The target is a polyketide cyclase/dehydrase/lipid transport protein from Actinomycetes.

Target sequence: MTGVAPLPGAERGPHRAAHRTTVDHRSDGRHVVRRTVHAPPEAVWAVLADGWLYTAWVVGASRMRDVEDSWPAVGAKLHHSFGVWPAVLDDETQVVESEPQQLLRLIARGRPAGEAEVVVRLEALGADRTQVSIVEDVASGPGKVVPVAVRQPPIALRNSEALYRLALLAEGRWSGVSPETAENA

Starting minibinder sequence: MNEIIKIIAVFILISGETVKSYKKRRDDEDDDDDEEDDEAEEEELETLIKLIAFAIKLLKRLISSSQ

In silico complex, binder last:
Amino acid sequence: MTGVAPLPGAERGPHRAAHRTTVDHRSDGRHVVRRTVHAPPEAVWAVLADGWLYTAWVVGASRMRDVEDSWPAVGAKLHHSFGVWPAVLDDETQVVESEPQQLLRLIARGRPAGEAEVVVRLEALGADRTQVSIVEDVASGPGKVVPVAVRQPPIALRNSEALYRLALLAEGRWSGVSPETAENA
Amino acid sequence: MNEIIKIIAVFILISGETVKSYKKRRDDEDDDDDEEDDEAEEEELETLIKLIAFAIKLLKRLISSSQ
Repeated sequence: MTGVAPLPGAERGPHRAAHRTTVDHRSDGRHVVRRTVHAPPEAVWAVLADGWLYTAWVVGASRMRDVEDSWPAVGAKLHHSFGVWPAVLDDETQVVESEPQQLLRLIARGRPAGEAEVVVRLEALGADRTQVSIVEDVASGPGKVVPVAVRQPPIALRNSEALYRLALLAEGRWSGVSPETAENA
Repeated sequence: MNEIIKIIAVFILISGETVKSYKKRRDDEDDDDDEEDDEAEEEELETLIKLIAFAIKLLKRLISSSQ
């Protein structure tokens, strides 16, 4: 099974947004949301590494109040809001694991709602494409009582939108002036 | 607002905003070639969207009755 036959709509252009996000189910019930991003891993990482962009791609995050200078190093925090007015929580997101251009693992803390773990992985698909995947689930708190099969579909839907937004940001930076290029000018 | 209701409202309202964004993205990405996706998967997504809409409706009733 190669799947190498020409895709329907091959004549529609290389950057059509029809690079759909796919959702796979793990044996533990968690959903893995994946999307092909038409930018290299360093361009995707540049968006992840800019904590001030967090609310531009993470659905529900807003009102970024502080990005610690060491972001995205392990231990670095963001201070922001989470929710939709008037139902808004103060939240902090902390880096638990950071492997540049490969992996970012975060813990989002919105007391008293508990904690969620978010793992973002990057895999190069050649010189100018990256497969980005995200897995998110409740790490602690009252959300744990909701069965995994019930809580994961809305999480995956939200993260499908998040990866779409992340792709737009990364592809925009890749086609424009990078921070490194501007800094050297 | 009761703390439990607030927590529930946060997640329900975020899900509603996600559905709005998905629908806008779908309109921008209207493409007949993608209409051949698995019908079962599309049906499950439609069910999820309807459940979110219903949950928002219930939330609005709860907020109104608490006033």

All structures and binding outcomes described here come from computation, and none has been measured.

## Round 1

The binder receives Arg25Lys in helix 1 and Ile52Leu in helix 2. Arg25 forms a salt bridge with target Glu161 and packs against target Tyr164, despite lying near the like-charged target Arg35; Ile52 grazes target Leu157. The pair is predicted to weaken binding and is dropped. The variant cannot be placed confidently. Lysine keeps the charge but may miss the broad contacts of arginine's flat guanidinium group, although either substitution could be responsible.

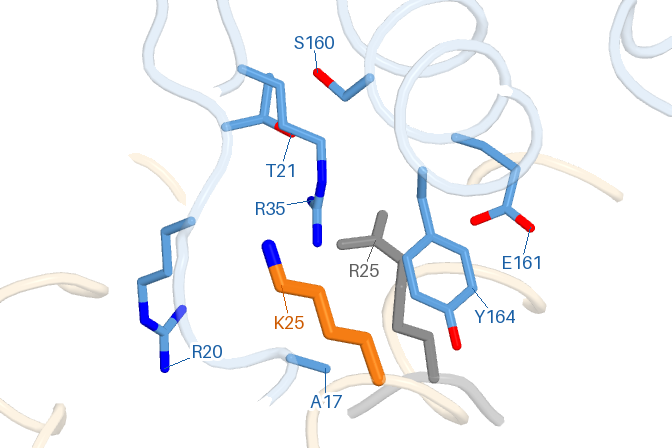
Arg25Lys overlaid on the parent pose near target Arg35, Glu161 and Tyr164, with the old side chain gray, the new one orange and target residues blue. The close-ups each come from a single predicted structure, whose polar contacts are dashed; some don't hold up in repeat predictions, and the text doesn't count them.

## Round 2

Leu45Ser replaces a helix 2 residue that only brushes target Leu157. Binding is predicted to weaken, so leucine stays. No reliable pose emerges. So light a contact hardly explains the loss; leucine may also support the binder's helices better than small, polar serine.

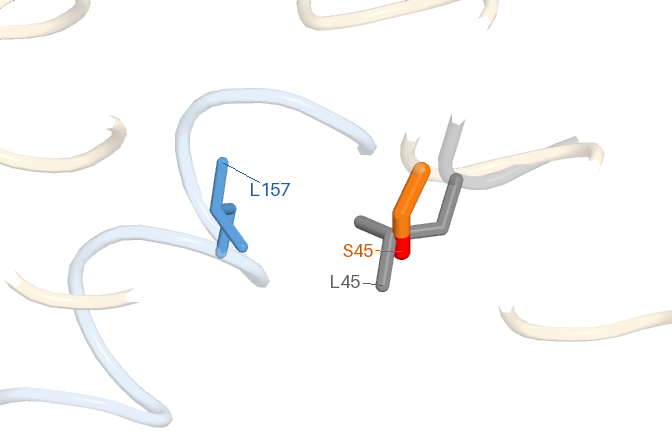
Leu45Ser beside target Leu157.

## Round 3

Arg25Gln and Glu29Trp both alter helix 1, where Arg25 engages target Glu161 and Tyr164, and Glu29 lightly touches target Arg35 and Tyr164. A large weakening of binding is predicted, and neither is kept. The pose is again uncertain. Neutral glutamine cannot form the salt bridge and tryptophan adds considerable bulk, but their effects cannot be separated.

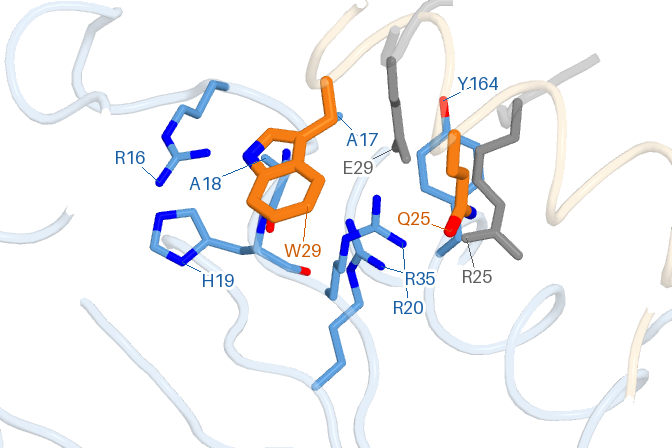
Arg25Gln and Glu29Trp overlaid on the parent pose near target Arg20, Arg35 and Tyr164.

## Round 4

Tyr22Phe removes the hydroxyl from a helix 1 ring in marginal contact with target Glu161. The substitution is predicted to strengthen binding and enters the parent sequence. Phe22 packs against target Leu157, while binder Arg25 and Glu41 gain hydrogen bonds to target Ser160. Target Pro153 exchanges its contact with binder Leu48 for one with binder Glu44. The fully nonpolar ring probably settles more readily against the leucine.

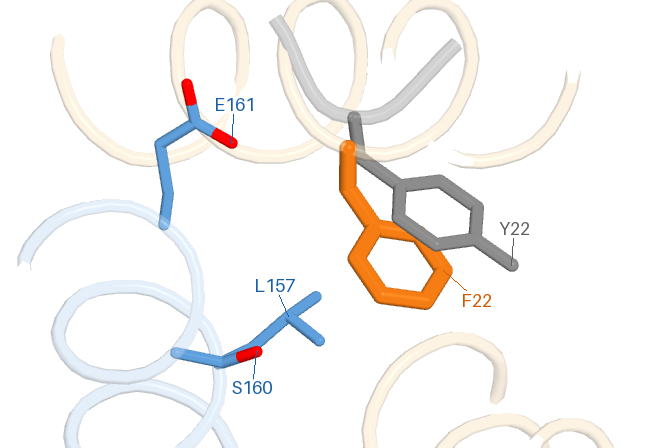
Tyr22Phe with target Leu157, Ser160 and Glu161.

## Round 5

Ser21Gln changes a helix 1 residue resting on target Glu161, and Asp32Trp a loop residue with no stable target contact. Together they are predicted to weaken binding and are discarded. Gln21 hydrogen-bonds to target Arg165, and Trp32 skims target Arg20. The binder shifts, gaining contacts with target Val84, Pro142 and Val150 but losing those of its Lys6 with target Val88 and Leu89 and of its Val10 with target Phe82. The new hydrogen bond apparently does not offset the pair's costs.

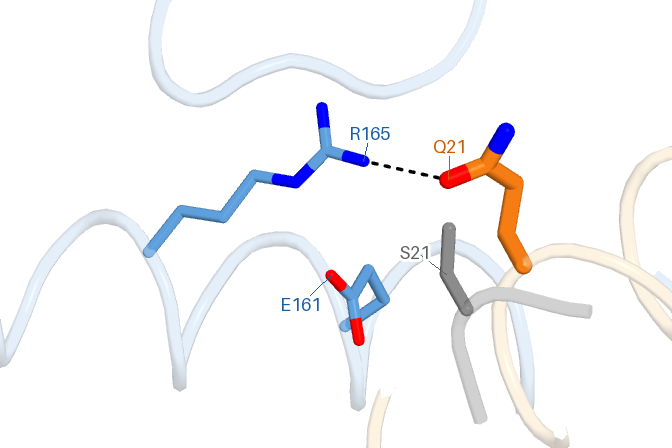
Ser21Gln with target Glu161 and Arg165.

## Round 6

Ala9Met and Leu13Met lie in helix 1, where Ala9 grazes target Ala87 and Leu13 packs against target Val84. Predicted binding is essentially unchanged, and the parent sequence stands. Met9 now packs on target Ala87 and Met13 retains Val84, but binder Lys6 loses its hydrogen bond to the target Val88 backbone and binder Ile14 leaves target Gly83. This nonpolar strand surface seems to accept flexible methionines, with gains and losses cancelling.

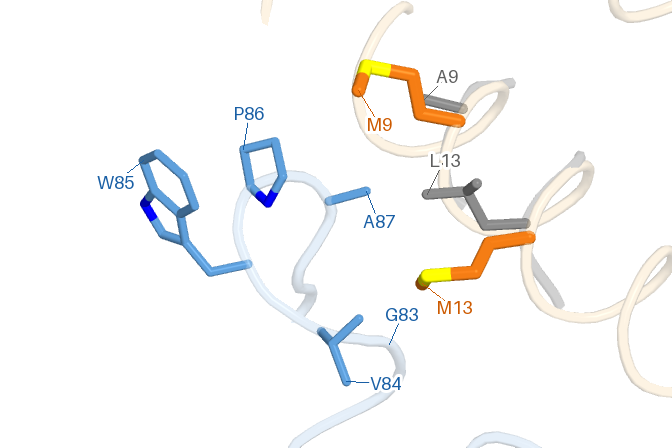
Ala9Met and Leu13Met along target Gly83 to Ala87.

## Round 7

Ser21Leu and Glu41Leu replace two polar residues. Ser21 contacts target Glu161, while Glu41, in helix 2, packs against target Val23 and hydrogen-bonds to target Ser160. The prediction is stronger binding, and both substitutions join the parent sequence. Leu21 reaches target Val59, and Leu41 covers target Thr21, Val23 and Leu157. The pose shifts with the same peripheral gains and losses as in round 5, so the benefit more likely comes from burying nonpolar surface. Neither leucine can be credited alone.

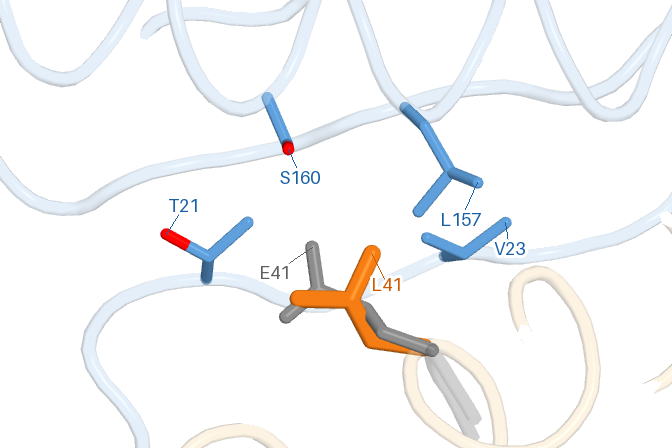
Glu41Leu with target Thr21, Val23, Leu157 and Ser160.

## Round 8

Glu17Ala and Glu29Asp shorten two helix 1 side chains. Glu17 lies against target Val84, and Glu29 just reaches target Tyr164. The combination is predicted to weaken binding sharply and is set aside. Neither replacement holds a target contact, and binder Arg25 loses its hydrogen bond to target Ser160 and its packing on target Glu161. Shorter reach and the disturbance of Arg25 may both contribute.

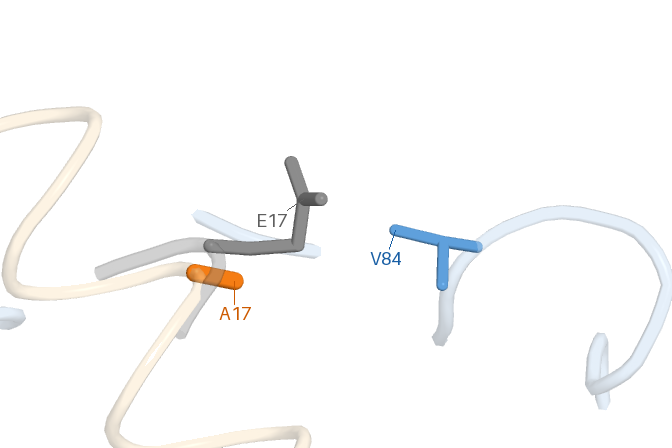
Glu17Ala beside target Val84.

## Round 9

Glu35Thr alters a binder loop residue that has no lasting contact with the target. Binding is predicted to stay about the same, so glutamate is retained. Thr35 is likewise unengaged, which probably explains the tolerance. Binder Glu29 gains a salt bridge with target Arg35, to no evident benefit.

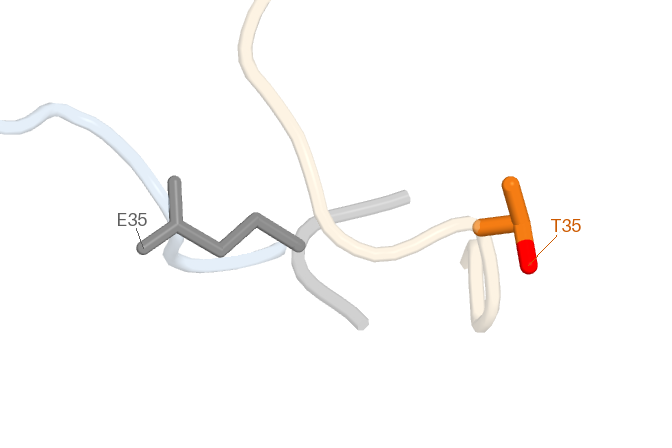
Glu35Thr, with the parent binder overlaid on the new pose and no target residue close enough to draw.

## Round 10

Asp32Glu lengthens a loop residue without a steady target partner, and Leu48Thr shrinks a helix 2 residue packed against target Pro154 and Leu157. These substitutions are predicted to strengthen binding, and both are carried forward. Glu32 remains free, while Thr48 keeps both contacts. Binder Lys6 regains target Val88 and Leu89, and binder Glu3 meets target Pro112. Binder Ile7, Phe11 and Glu17 release target Pro142, Val150 and Val84, respectively. A smaller residue at 48 may let the helices seat differently, but it is not tested alone.

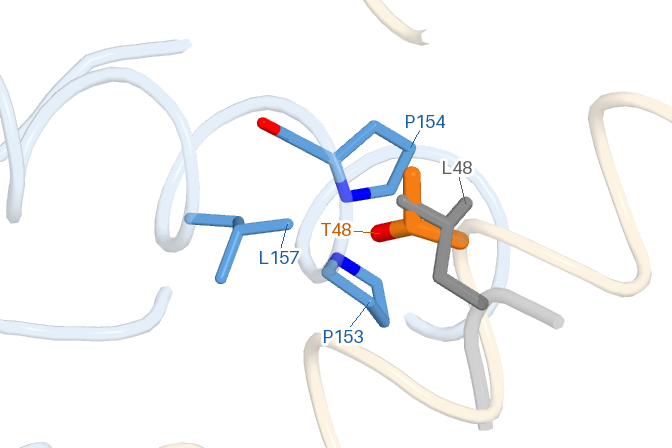
Leu48Thr with target Pro153, Pro154 and Leu157.

## Round 11

Ile4Leu and Ile7Ser sit early in helix 1. Ile4 has no consistent target contact, whereas Ile7 packs against target Pro112 and Ala113. Much weaker binding is predicted, leaving the parent sequence unchanged. Leu4 finds target Pro142, but Ser7 retains only Ala113. As the pose moves, binder Leu13 loses target Ala87 and binder Glu44 loses target His31 and Pro153. Serine plausibly covers this nonpolar patch poorly, though Leu4 may also promote the shift.

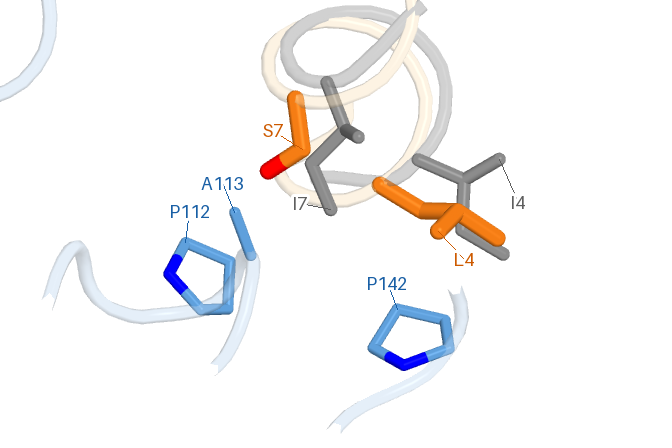
Ile4Leu and Ile7Ser with target Pro112, Ala113 and Pro142.

## Round 12

Ile14Val trims a helix 1 residue packed against target Phe82 and Gly83; Asp34Val replaces a loop residue that brushes target His19. The pair is predicted to weaken binding and is not adopted. Neither valine maintains a target contact. Position 14 may need isoleucine's extra carbon to reach the strand, although removing the loop charge could also matter.

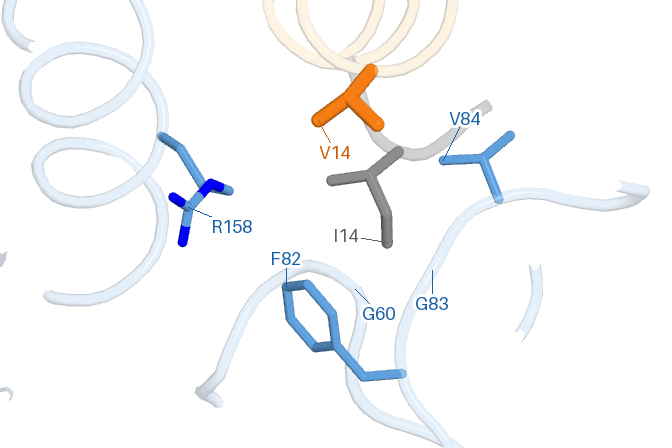
Ile14Val near target Phe82, Gly83 and Val84.

## Round 13

Asp34Val is now combined with Asp38Glu in the binder loop. Asp34 lightly touches target His19, and Asp38 has no stable partner on the target. Predicted binding weakens greatly, and both aspartates stay. Val34 is again unengaged, while Glu38 packs against target Thr21 and Ser160. The binder shifts, and its Glu3 and Lys6 lose the contacts gained in round 10. The longer glutamate may displace the binder, but Asp34Val, present in two weakened variants, is also suspect.

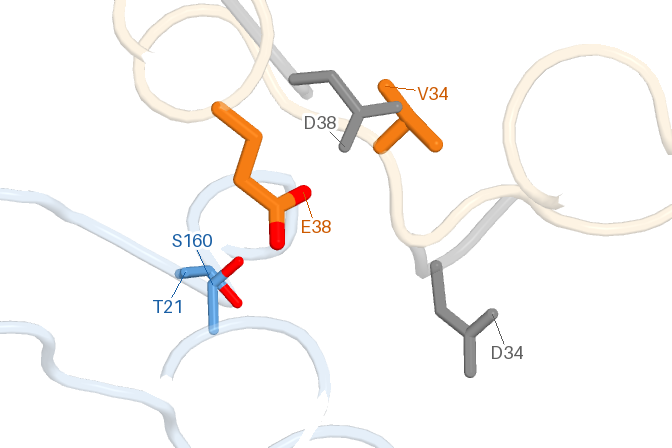
Asp34Val and Asp38Glu with target Thr21 and Ser160.

## Round 14

Ala9Arg replaces the helix 1 residue that grazes target Ala87, and Asp33Glu extends a loop residue lacking steady target contact. The variant is predicted to weaken binding markedly and is abandoned. Its placement is unreliable. Since methionine is tolerated at position 9 in round 6, charge may matter more than length beside this nonpolar strand, though Asp33Glu cannot be excluded.

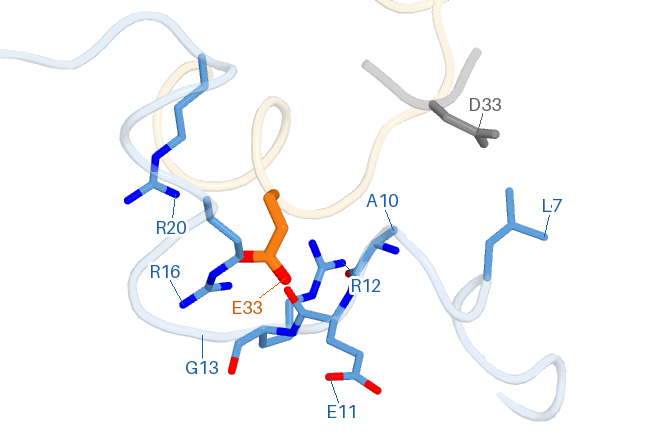
Asp33Glu overlaid on the parent pose near target Arg12, Arg16 and Arg20.

## Round 15

Ala9Ser and Leu41Lys introduce a polar residue into each helix. Ala9 skims target Ala87, and Leu41 packs against target Thr21, Val23 and Ser160. The predicted result is far weaker binding, so neither is retained. No dependable pose is found. Lysine would put a charge against the nonpolar valine, consistent with leucine replacing glutamate here in round 7, but Ser9 may share the cost.

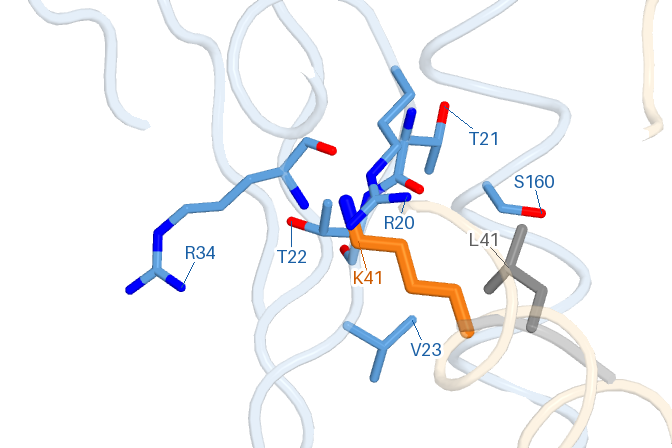
Leu41Lys overlaid on the parent pose near target Thr21, Val23 and Ser160.

## Round 16

Glu35Tyr places an aromatic ring at a binder loop position with no persistent target contact. It is predicted to weaken binding and is left out. Tyr35 also finds no partner. Binder Glu29 gains salt bridges with target Arg20 and Arg35, while binder Lys6 loses its hydrogen bond to target Val88 and binder Ile7 leaves target Ala113. Threonine is tolerated here, so bulk may matter more than lost charge, but the contacts give no direct explanation.

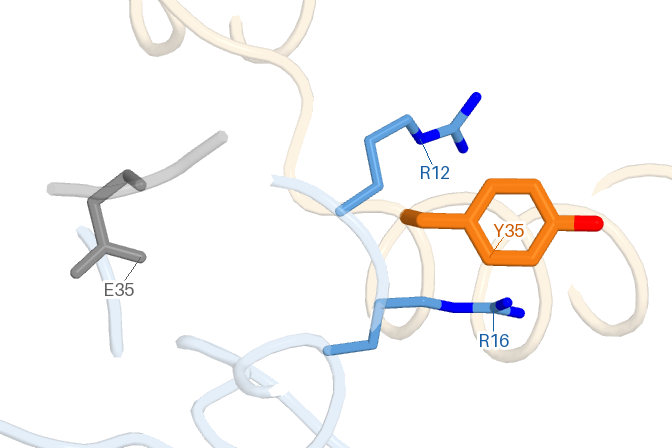
Glu35Tyr near target Arg12 and Arg16, with the parent binder overlaid on the new pose.

## The resulting design

The best design comes from round 10 and carries Ser21Leu, Tyr22Phe, Asp32Glu, Glu41Leu and Leu48Thr. It is predicted to bind far more strongly than the starting sequence, with a confidently modelled interface.

Final sequence: MNEIIKIIAVFILISGETVKLFKKRRDDEDDEDDEEDDEALEEELETTIKLIAFAIKLLKRLISSSQ

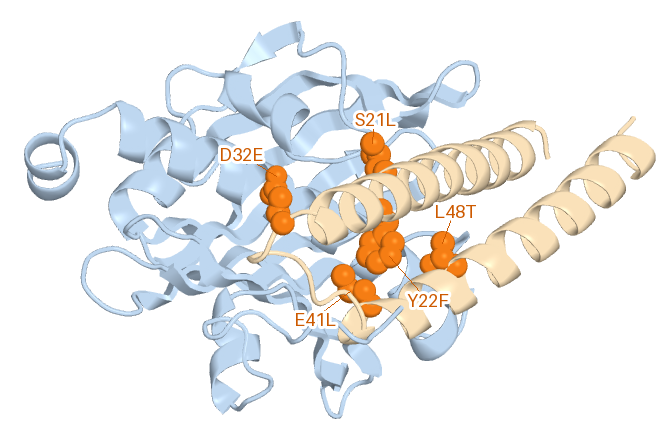
The final complex, with the target pale blue, the binder pale orange and side chains differing from the start as orange spheres.

The predictions favor a largely nonpolar face on helix 1. Binder Ile7 covers target Pro112 and Ala113, while binder Val10, Leu13 and Ile14 follow the target surface from Phe82 to Leu89. Target Leu157 is a hub for both helices, contacted by binder Thr18, Phe22, Glu44, Leu45 and Thr48. Phenylalanine at binder position 22 is the one individually demonstrated gain. Leucines at 21 and 41 are favored as a pair, and compact threonine suffices at 48.

The favored designs also keep a few polar anchors: binder Arg25 against target Ser160, Glu161 and Tyr164, binder Lys6 against the target Val88 backbone, and binder Glu44 against target His31.

The predictions argue against serine at binder position 45 and tyrosine at 35. Less certainly, because the substitutions come in pairs, they disfavor replacing Arg25, shortening Ile7 or Ile14, putting polar or charged residues at 9 or lysine at 41, and introducing tryptophan or valine into the acidic loop. An added hydrogen bond or salt bridge does not by itself ensure stronger predicted binding.